# Substitutions in a minibinder against a bacterial STAS domain-containing protein

A loop lysine, set among leucines and threonines, marked the binding site on this bacterial STAS domain-containing protein. Structures and outcomes alike were model predictions, and experiments might show different effects on binding.

Target sequence: MSIAISQLGDTVILGVGEQLVVSNRHELKQAFLDALEQGKRKFRIDFQNTTGLDSSGLGVLVSLSKRLREQGGELRLVHLNEDLRTLFSLTKLDTLFQIDEGDGGGAARPAPRAPRSPVRGSDQAEPLA

Starting binder: SKERERLKRELGEKIKRDIRRYARKNPGSMPYRLAKSILEDALPKNLEEIFDRYMKKKRKANQ

Here is the predicted structure of the unmutated complex.
């Protein structure tokens, strides 16, 4: 069984593993359908450690997203690596999914620099929107 | 309308160009088979919804 199932509150988390491809896409779809039958409407597909995706896996993701939109549910894709994020951006498939900006679990990385406004002087906090 | 179909076609062609360019520069990150599958299957099947959502998102971003 390559699909890991867990929950966080009302959200079902489906872990894909190393690949989402033709050989395991039915397991993802079945786990999704079983959770729908239990009344779940909030889903996250967890791509931690996922590096492989084919058109069958992509098609399943699109089908699940459409199904949840028709039923008032929510599908989020989380922990996409840079390659998969770029794939979804290039294809504009990111318009069909809610993609979280989570880091993907790296331990050591340079911290991004936050921009600062010099307008308020050097010792005052910046206003936030 | 003819303008809507033109804009949709232009978006599809832009996406195809971007995918081909990326796959050429990054063959380990986007294998040729995956790029081909997207160009021939996933993109054509979903272009209508992609277009509609892209135009909606573009409007919001311009506000």
């Amino acid at each position: 069984m390559s699909i890991a199932i867990s929950q966080l509150g009302d959200t079902v988390i489906l872990g894909v593993g190393e690949q989402l491809v033709v050989s395991n896409r039915h397991e993802l779809k079945q786990a999704f359908l079983d959770a729908l039958e239990q009344g779940k409407r909030k889903f996250r597909i967890d791509f931690q450690n996922t590096t492989g995706l084919d058109s069958s896996g992509l098609g399943v993701l699109v089908s699940l997203s459409k199904r949840l939109r028709e039923q008032g549910g929510e599908l989020r894709l989380v922990h996409l690596n840079e390659d998969l994020r770029t794939l979804f951006s290039l294809t504009k498939l990111d318009t069909l999914f809610q993609i979280d900006e989570g880091d993907g679990g790296g331990a050591a990385r340079p911290a991004p620099r936050a921009p600062r406004s010099p307008v308020r002087g050097s010792d005052q906090a910046e206003p936030l929107a | 309308s003819k303008e809507r179909e033109r804009l949709k076609r232009e978006l599809g062609e832009k996406i195809k160009r971007d995918i081909r360019r990326y796959a050429r520069k990054n063959p380990g990150s986007m294998p040729y088979r995956l790029a081909k599958s997207i160009l021939e299957d996933a993109l054509p099947k979903n272009l209508e919804e992609i277009f509609d959502r892209y135009m909606k998102k573009k409007r919001k971003a311009n506000q």

The 63-residue binder laid helix 1 against target Thr86, Leu90, Thr91 and Lys92. Its connecting loop reached target Asp83, and helix 2 crossed target Leu58, Leu93 and Leu96 toward Lys66 and Arg69.

## 1. E40R, R53H

The E40R, R53H mutant outperformed the start in silico and became the running best. On helix 2, binder Arg53 had held its positive charge near target Arg69. His53 hydrogen-bonded to that arginine instead, plausibly relieving repulsion. Binder position 40 made no lasting contact in either form.

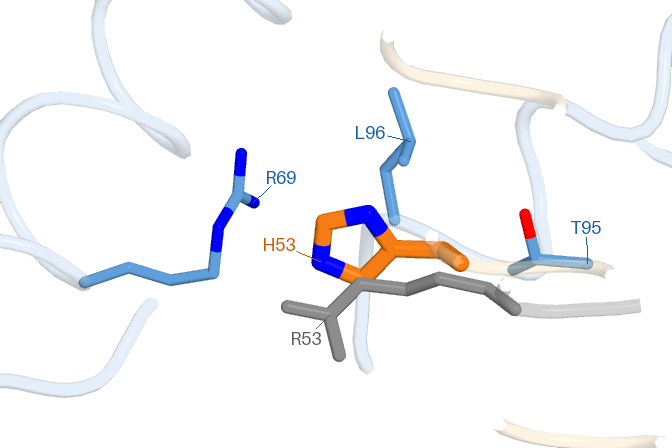
R53H beside target Arg69, Thr95 and Leu96, with the old side chain gray, the new one orange and target residues blue. Each close-up shows one of several predicted models, with close polar atoms joined by dashes; only those that persist from model to model count as bonds in the text.

## 2. K14E, R40E

K14E with the reversion R40E was expected to enhance affinity, and both were carried forward. Glu14 on helix 1 only grazed target Lys92, but its charge probably suited that neighbor better. Binder position 40 stayed off the interface, while binder Asp41 gained a hydrogen bond to target Ser55.

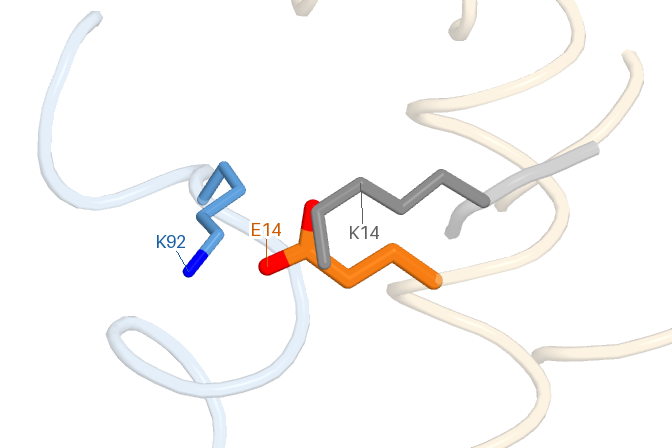
K14E near target Lys92.

## 3. R24K, M30K, A61K

Together, R24K, M30K and A61K underperformed the running best in silico. In the binder loop, Met30 had brushed target Leu87 and Leu90, whereas Lys30 met target Asp83 and hydrogen-bonded to the target's Thr51 backbone. Binder Ser29 lost its hydrogen bond to Asp83, a possible cost. The other two substitutions lay outside the interface.

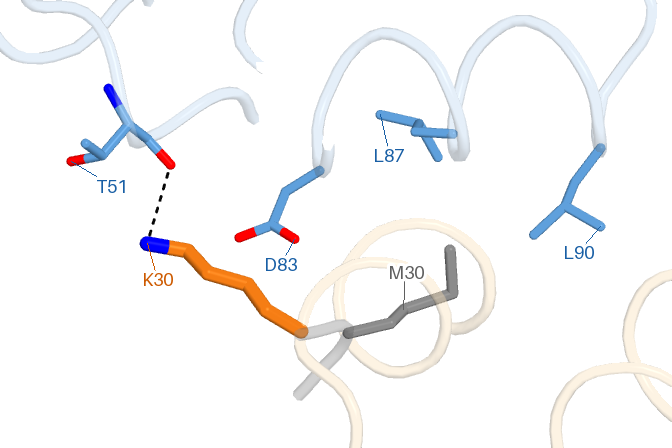
M30K with target Thr51, Asp83, Leu87 and Leu90.

## 4. E49D, Y54T

A large reduction in affinity was expected from E49D and Y54T. On helix 2, the shorter Asp49 formed a salt bridge with target Lys66 but no longer reached Val62. Binder Thr54 lost the tyrosine's packing against target Lys92 and scarcely met Thr95. Either shortening could have been responsible.

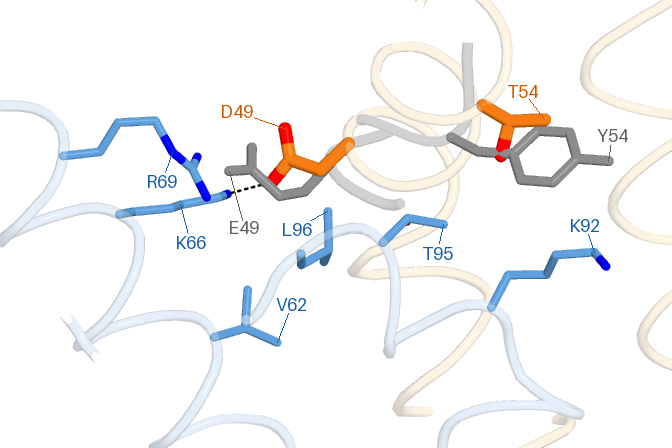
E49D and Y54T with target Val62, Lys66, Lys92 and Thr95.

## 5. L11M, M30L, D41N

This mutant, carrying L11M, M30L and D41N, underperformed in silico. Binder Met11 still lay against target Lys92, and binder Leu30 moved onto target Asp83 and Leu84. Its new backbone hydrogen bond to Asp83 may not have offset those lost by binder Ser29 to the same aspartate and by binder position 41 to target Ser55.

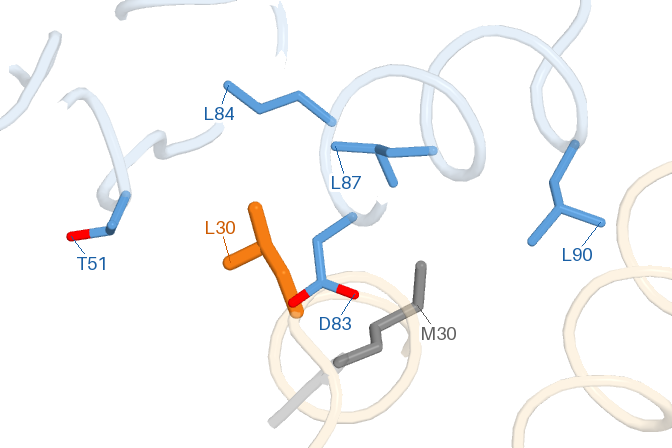
M30L with target Asp83, Leu84, Leu87 and Leu90.

## 6. N46Y, I50M, H53R

Affinity was expected to fall with N46Y, I50M and H53R. Binder Tyr46 and Met50 extended their packing to target Gly59 and Leu96, respectively. However, binder Arg53 again put a like charge beside target Arg69 in place of a hydrogen bond, a likely contributor to the decline.

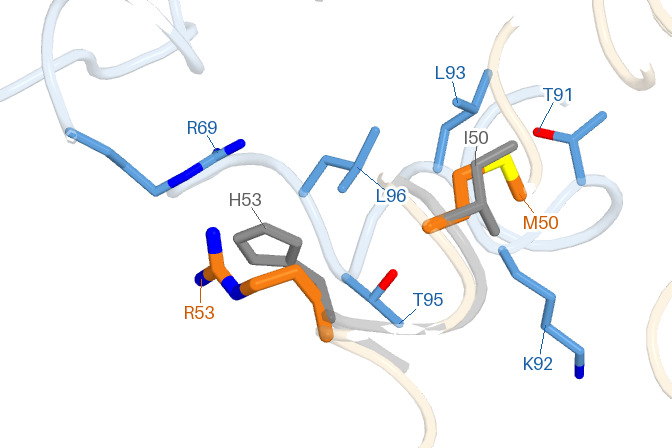
I50M and H53R with target Arg69, Lys92, Leu93 and Leu96.

## 7. Y22H, Y54R

Y22H and Y54R underperformed by a wide margin in silico. His22 on helix 1 preserved contact with target Thr86 and Leu90. Binder Arg54 replaced aromatic packing on target Lys92 with a presumably repulsive charge, and binder His53 switched its hydrogen bond from target Arg69 to the Thr95 backbone.

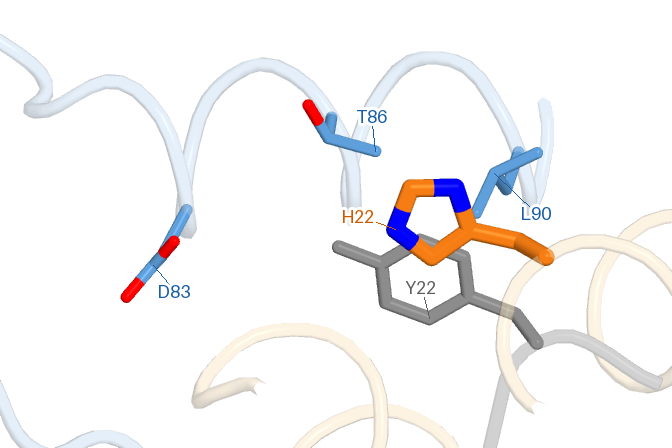
Y22H with target Asp83, Thr86 and Leu90.

## 8. S37Y, H53L, Y54Q

The combination of S37Y, H53L and Y54Q was expected to reduce affinity. Binder Tyr37 gained packing against target Ser55 and Leu58. Farther along helix 2, Leu53 could not hydrogen-bond to target Arg69, and binder Gln54 only skimmed target Lys92 and Thr95. These losses apparently outweighed the gain.

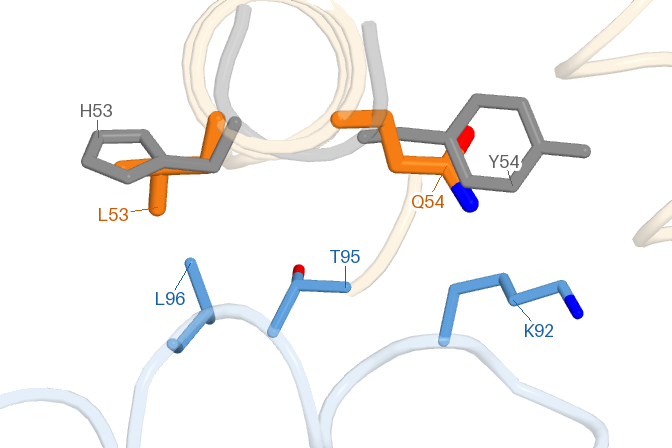
H53L and Y54Q near target Lys92, Thr95 and Leu96, with the old binder overlaid on the new pose.

## 9. G28F, S29Y

The loop substitutions G28F and S29Y underperformed heavily in silico. Binder Phe28 found no stable partner, and Tyr29 rested against target Asp83 without the serine's hydrogen bond. Removing glycine might also have strained the loop, although the contacts could not establish that.

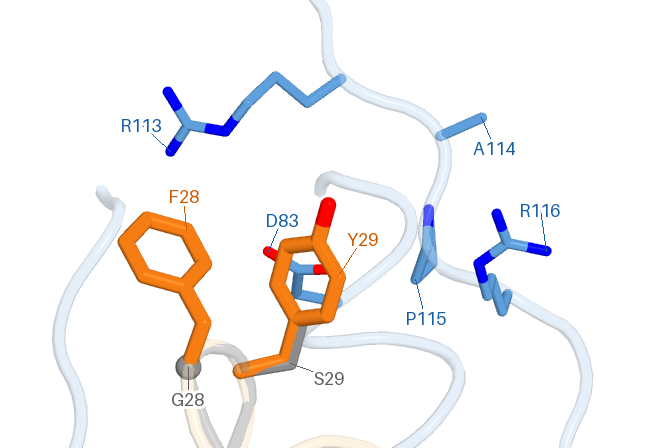
G28F and S29Y with target Asp83 and Arg113 to Arg116, the old binder overlaid on the new pose.

## 10. Y22M, Y54F

Y22M with Y54F was expected to reduce affinity sharply. Binder Tyr22 had covered target Thr86 and Leu90, and binder Tyr54 had lain against target Lys92 and Thr95. The mutant could not be placed reliably on the target, so no new contacts explained the loss.

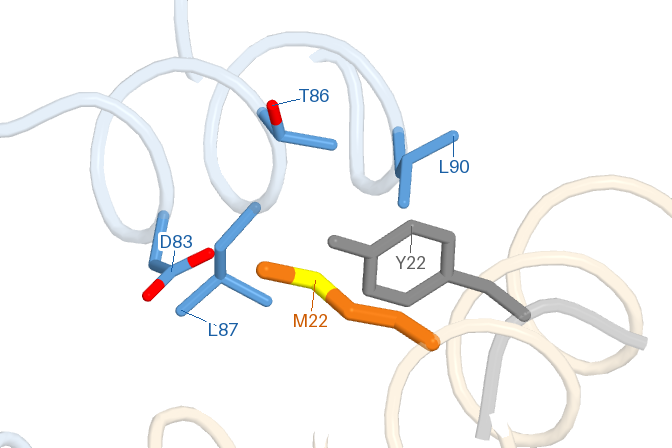
Y22M with target Asp83, Thr86, Leu87 and Leu90.

## 11. E14D, D18Y

In silico, E14D and D18Y fell far below the running best. Both original residues on helix 1 had made only glancing contacts, with target Lys92 and Leu90 respectively. The mutant's binding geometry was uncertain, leaving the size of the drop unexplained.

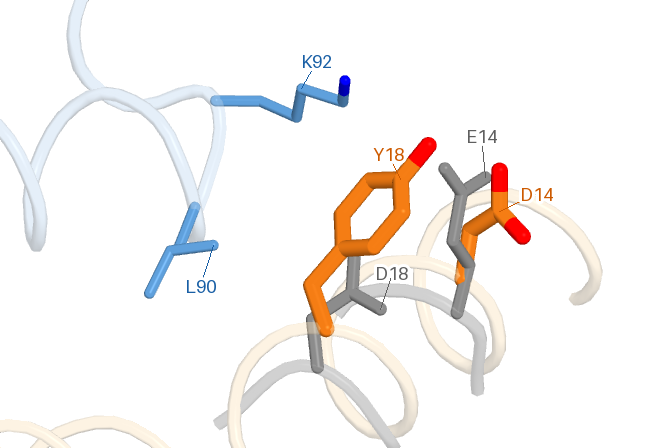
E14D and D18Y with target Leu90 and Lys92.

## 12. I38W, D41H, Y54L

Reduced affinity was predicted for I38W, D41H and Y54L. Binder Trp38 reached beyond target Leu58 to Thr91 and Leu93, and the binder shifted, perhaps to accommodate the ring. Binder His41 lost the aspartate's hydrogen bond to target Ser55, while binder Leu54 kept target Thr95 but gave up Lys92.

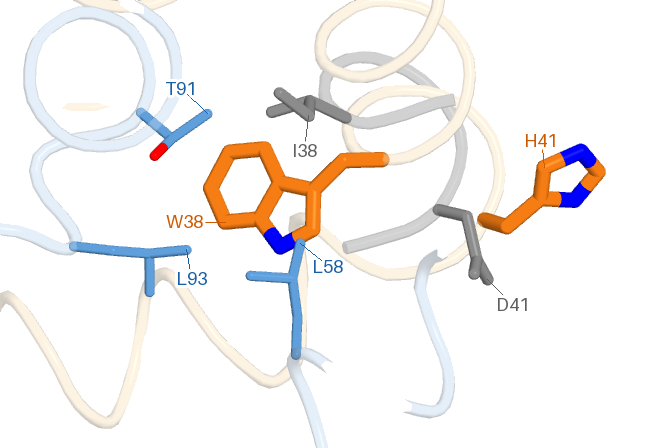
I38W and D41H with target Leu58, Thr91 and Leu93, the old binder overlaid on the new pose.

## 13. M30V, I50L, H53Y

The M30V, I50L, H53Y mutant underperformed in silico. Binder Val30 settled against target Asp83, and binder Leu50 traded target Leu93 for Leu96. Hydrogen bonds to target Arg69 and Asp83, from binder positions 53 and 29, disappeared. No single cause could be separated out.

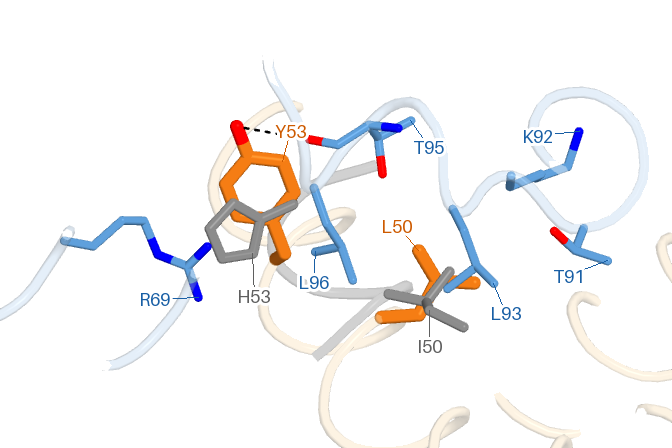
I50L and H53Y with target Arg69, Lys92, Leu93 and Leu96.

## 14. A42F, H53W, K57T

A42F, H53W and K57T outperformed the running best in silico and were carried forward. Where binder Ala42 had touched target Ser55 and Leu58, Phe42 spread across target Leu58, Gly59, Val62 and Leu93, plausibly burying more hydrophobic surface. Binder Trp53 packed against target Arg69 and hydrogen-bonded to the Thr95 backbone, while binder Thr57 made little contact.

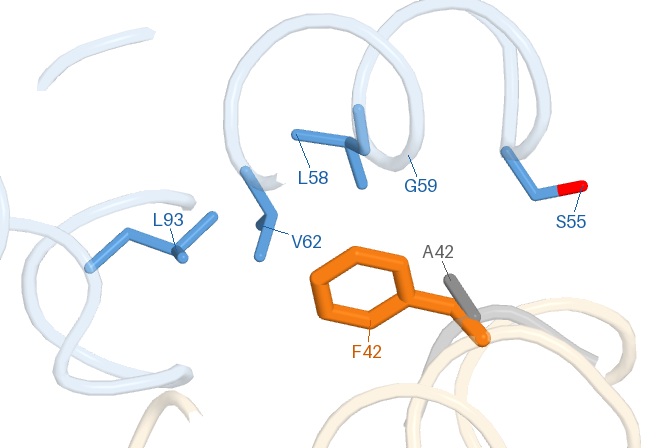
A42F with target Ser55, Leu58, Gly59, Val62 and Leu93.

## 15. W53H, T57H

Enhanced affinity was expected from W53H and T57H, making this mutant the running best. Binder His53 recovered its hydrogen bond to target Arg69, and binder His57 packed against target Thr95, which threonine had hardly reached. Since tryptophan proved dispensable, Phe42 seemed the likelier source of the preceding gain, though it was never tested alone.

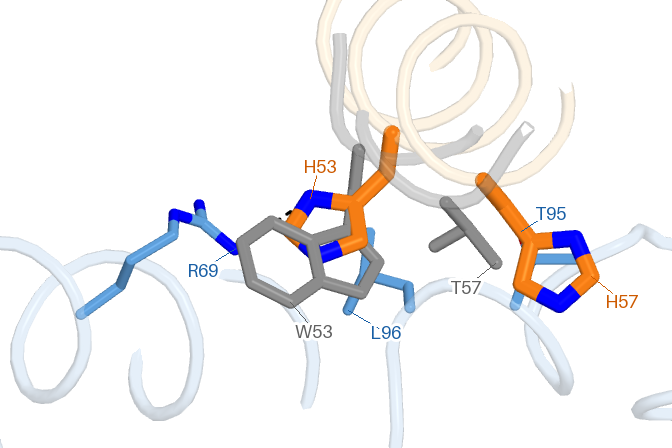
W53H and T57H with target Arg69, Thr95 and Leu96.

## 16. D18N, E49R

D18N and E49R roughly matched the running best in silico and were not kept. Binder Asn18 hydrogen-bonded to the backbone of target Leu90, and binder Ile19 gained packing nearby. Binder Arg49 replaced a salt bridge to target Arg69 with a like charge, so gains and losses may have cancelled.

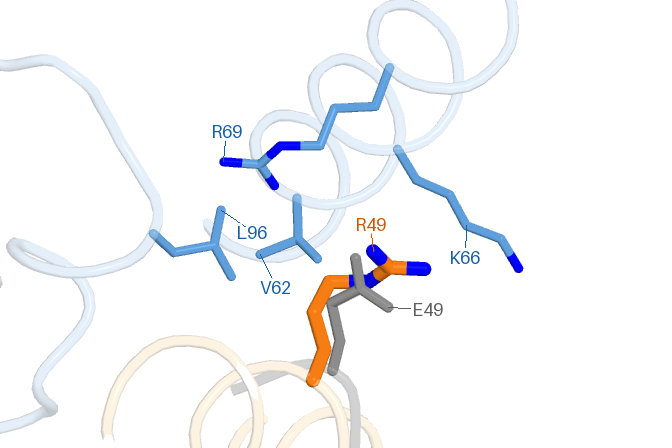
E49R with target Val62, Lys66, Arg69 and Leu96.

## 17. D41T, H53Y

Predicted affinity was essentially unchanged by D41T and H53Y, and the running best stood. Binder position 41 only brushed target Ser55 with either side chain. Unlike in mutant 13, binder Tyr53 retained the hydrogen bond to target Arg69, which may explain why it was tolerated here.

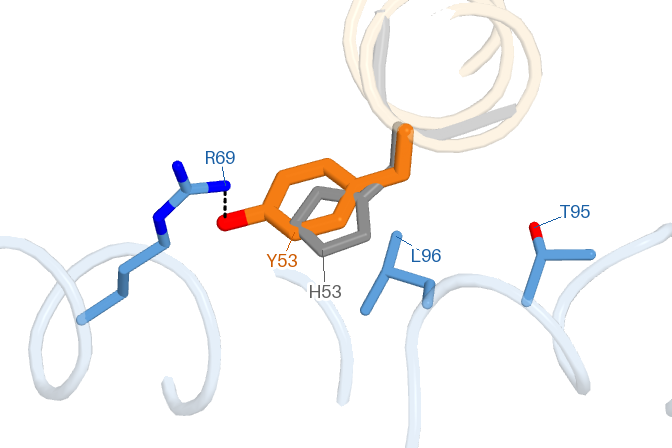
H53Y with target Arg69, Thr95 and Leu96.

## The overall best and what the predictions favored

Mutant 15 was the overall best. Carrying K14E, A42F, R53H and K57H relative to the start, it far outperformed that design in silico and had a confidently predicted interface.

Final binder: SKERERLKRELGEEIKRDIRRYARKNPGSMPYRLAKSILEDFLPKNLEEIFDHYMKHKRKANQ

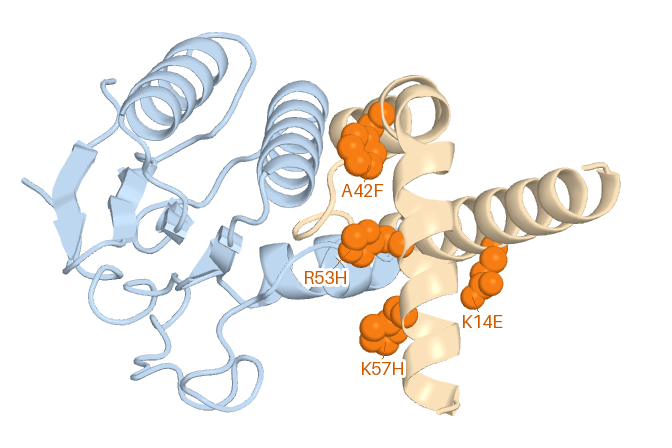
The whole final complex, with the target pale blue, the binder pale orange and side chains that differ from the start as orange spheres.

The predictions favored a hydrophobic face on helix 2, with binder Ile38, Phe42 and Ile50 covering the target patch of Leu58, Gly59, Val62 and Leu93. Around target Lys92, they favored packing from binder Leu11, Ile15 and Tyr54, plus an acidic Glu14, which formed a salt bridge in the final model. Target Arg69 was suited by a neutral hydrogen-bonding partner at binder position 53, alongside binder Glu49. At the edges, binder Tyr22 covered target Thr86 and Leu90, binder Ser29 hydrogen-bonded to target Asp83, and binder His57 met target Thr95.

Because substitutions came in groups, the features to avoid were inferred. Every mutant that replaced binder Tyr54 or Tyr22 underperformed in silico, as did those replacing Met30 or Ile50. The predictions also disfavored bulky aromatics at binder loop positions 28 and 29, and arginine at binder positions 53 or 54, where it faced the target's own positive charges.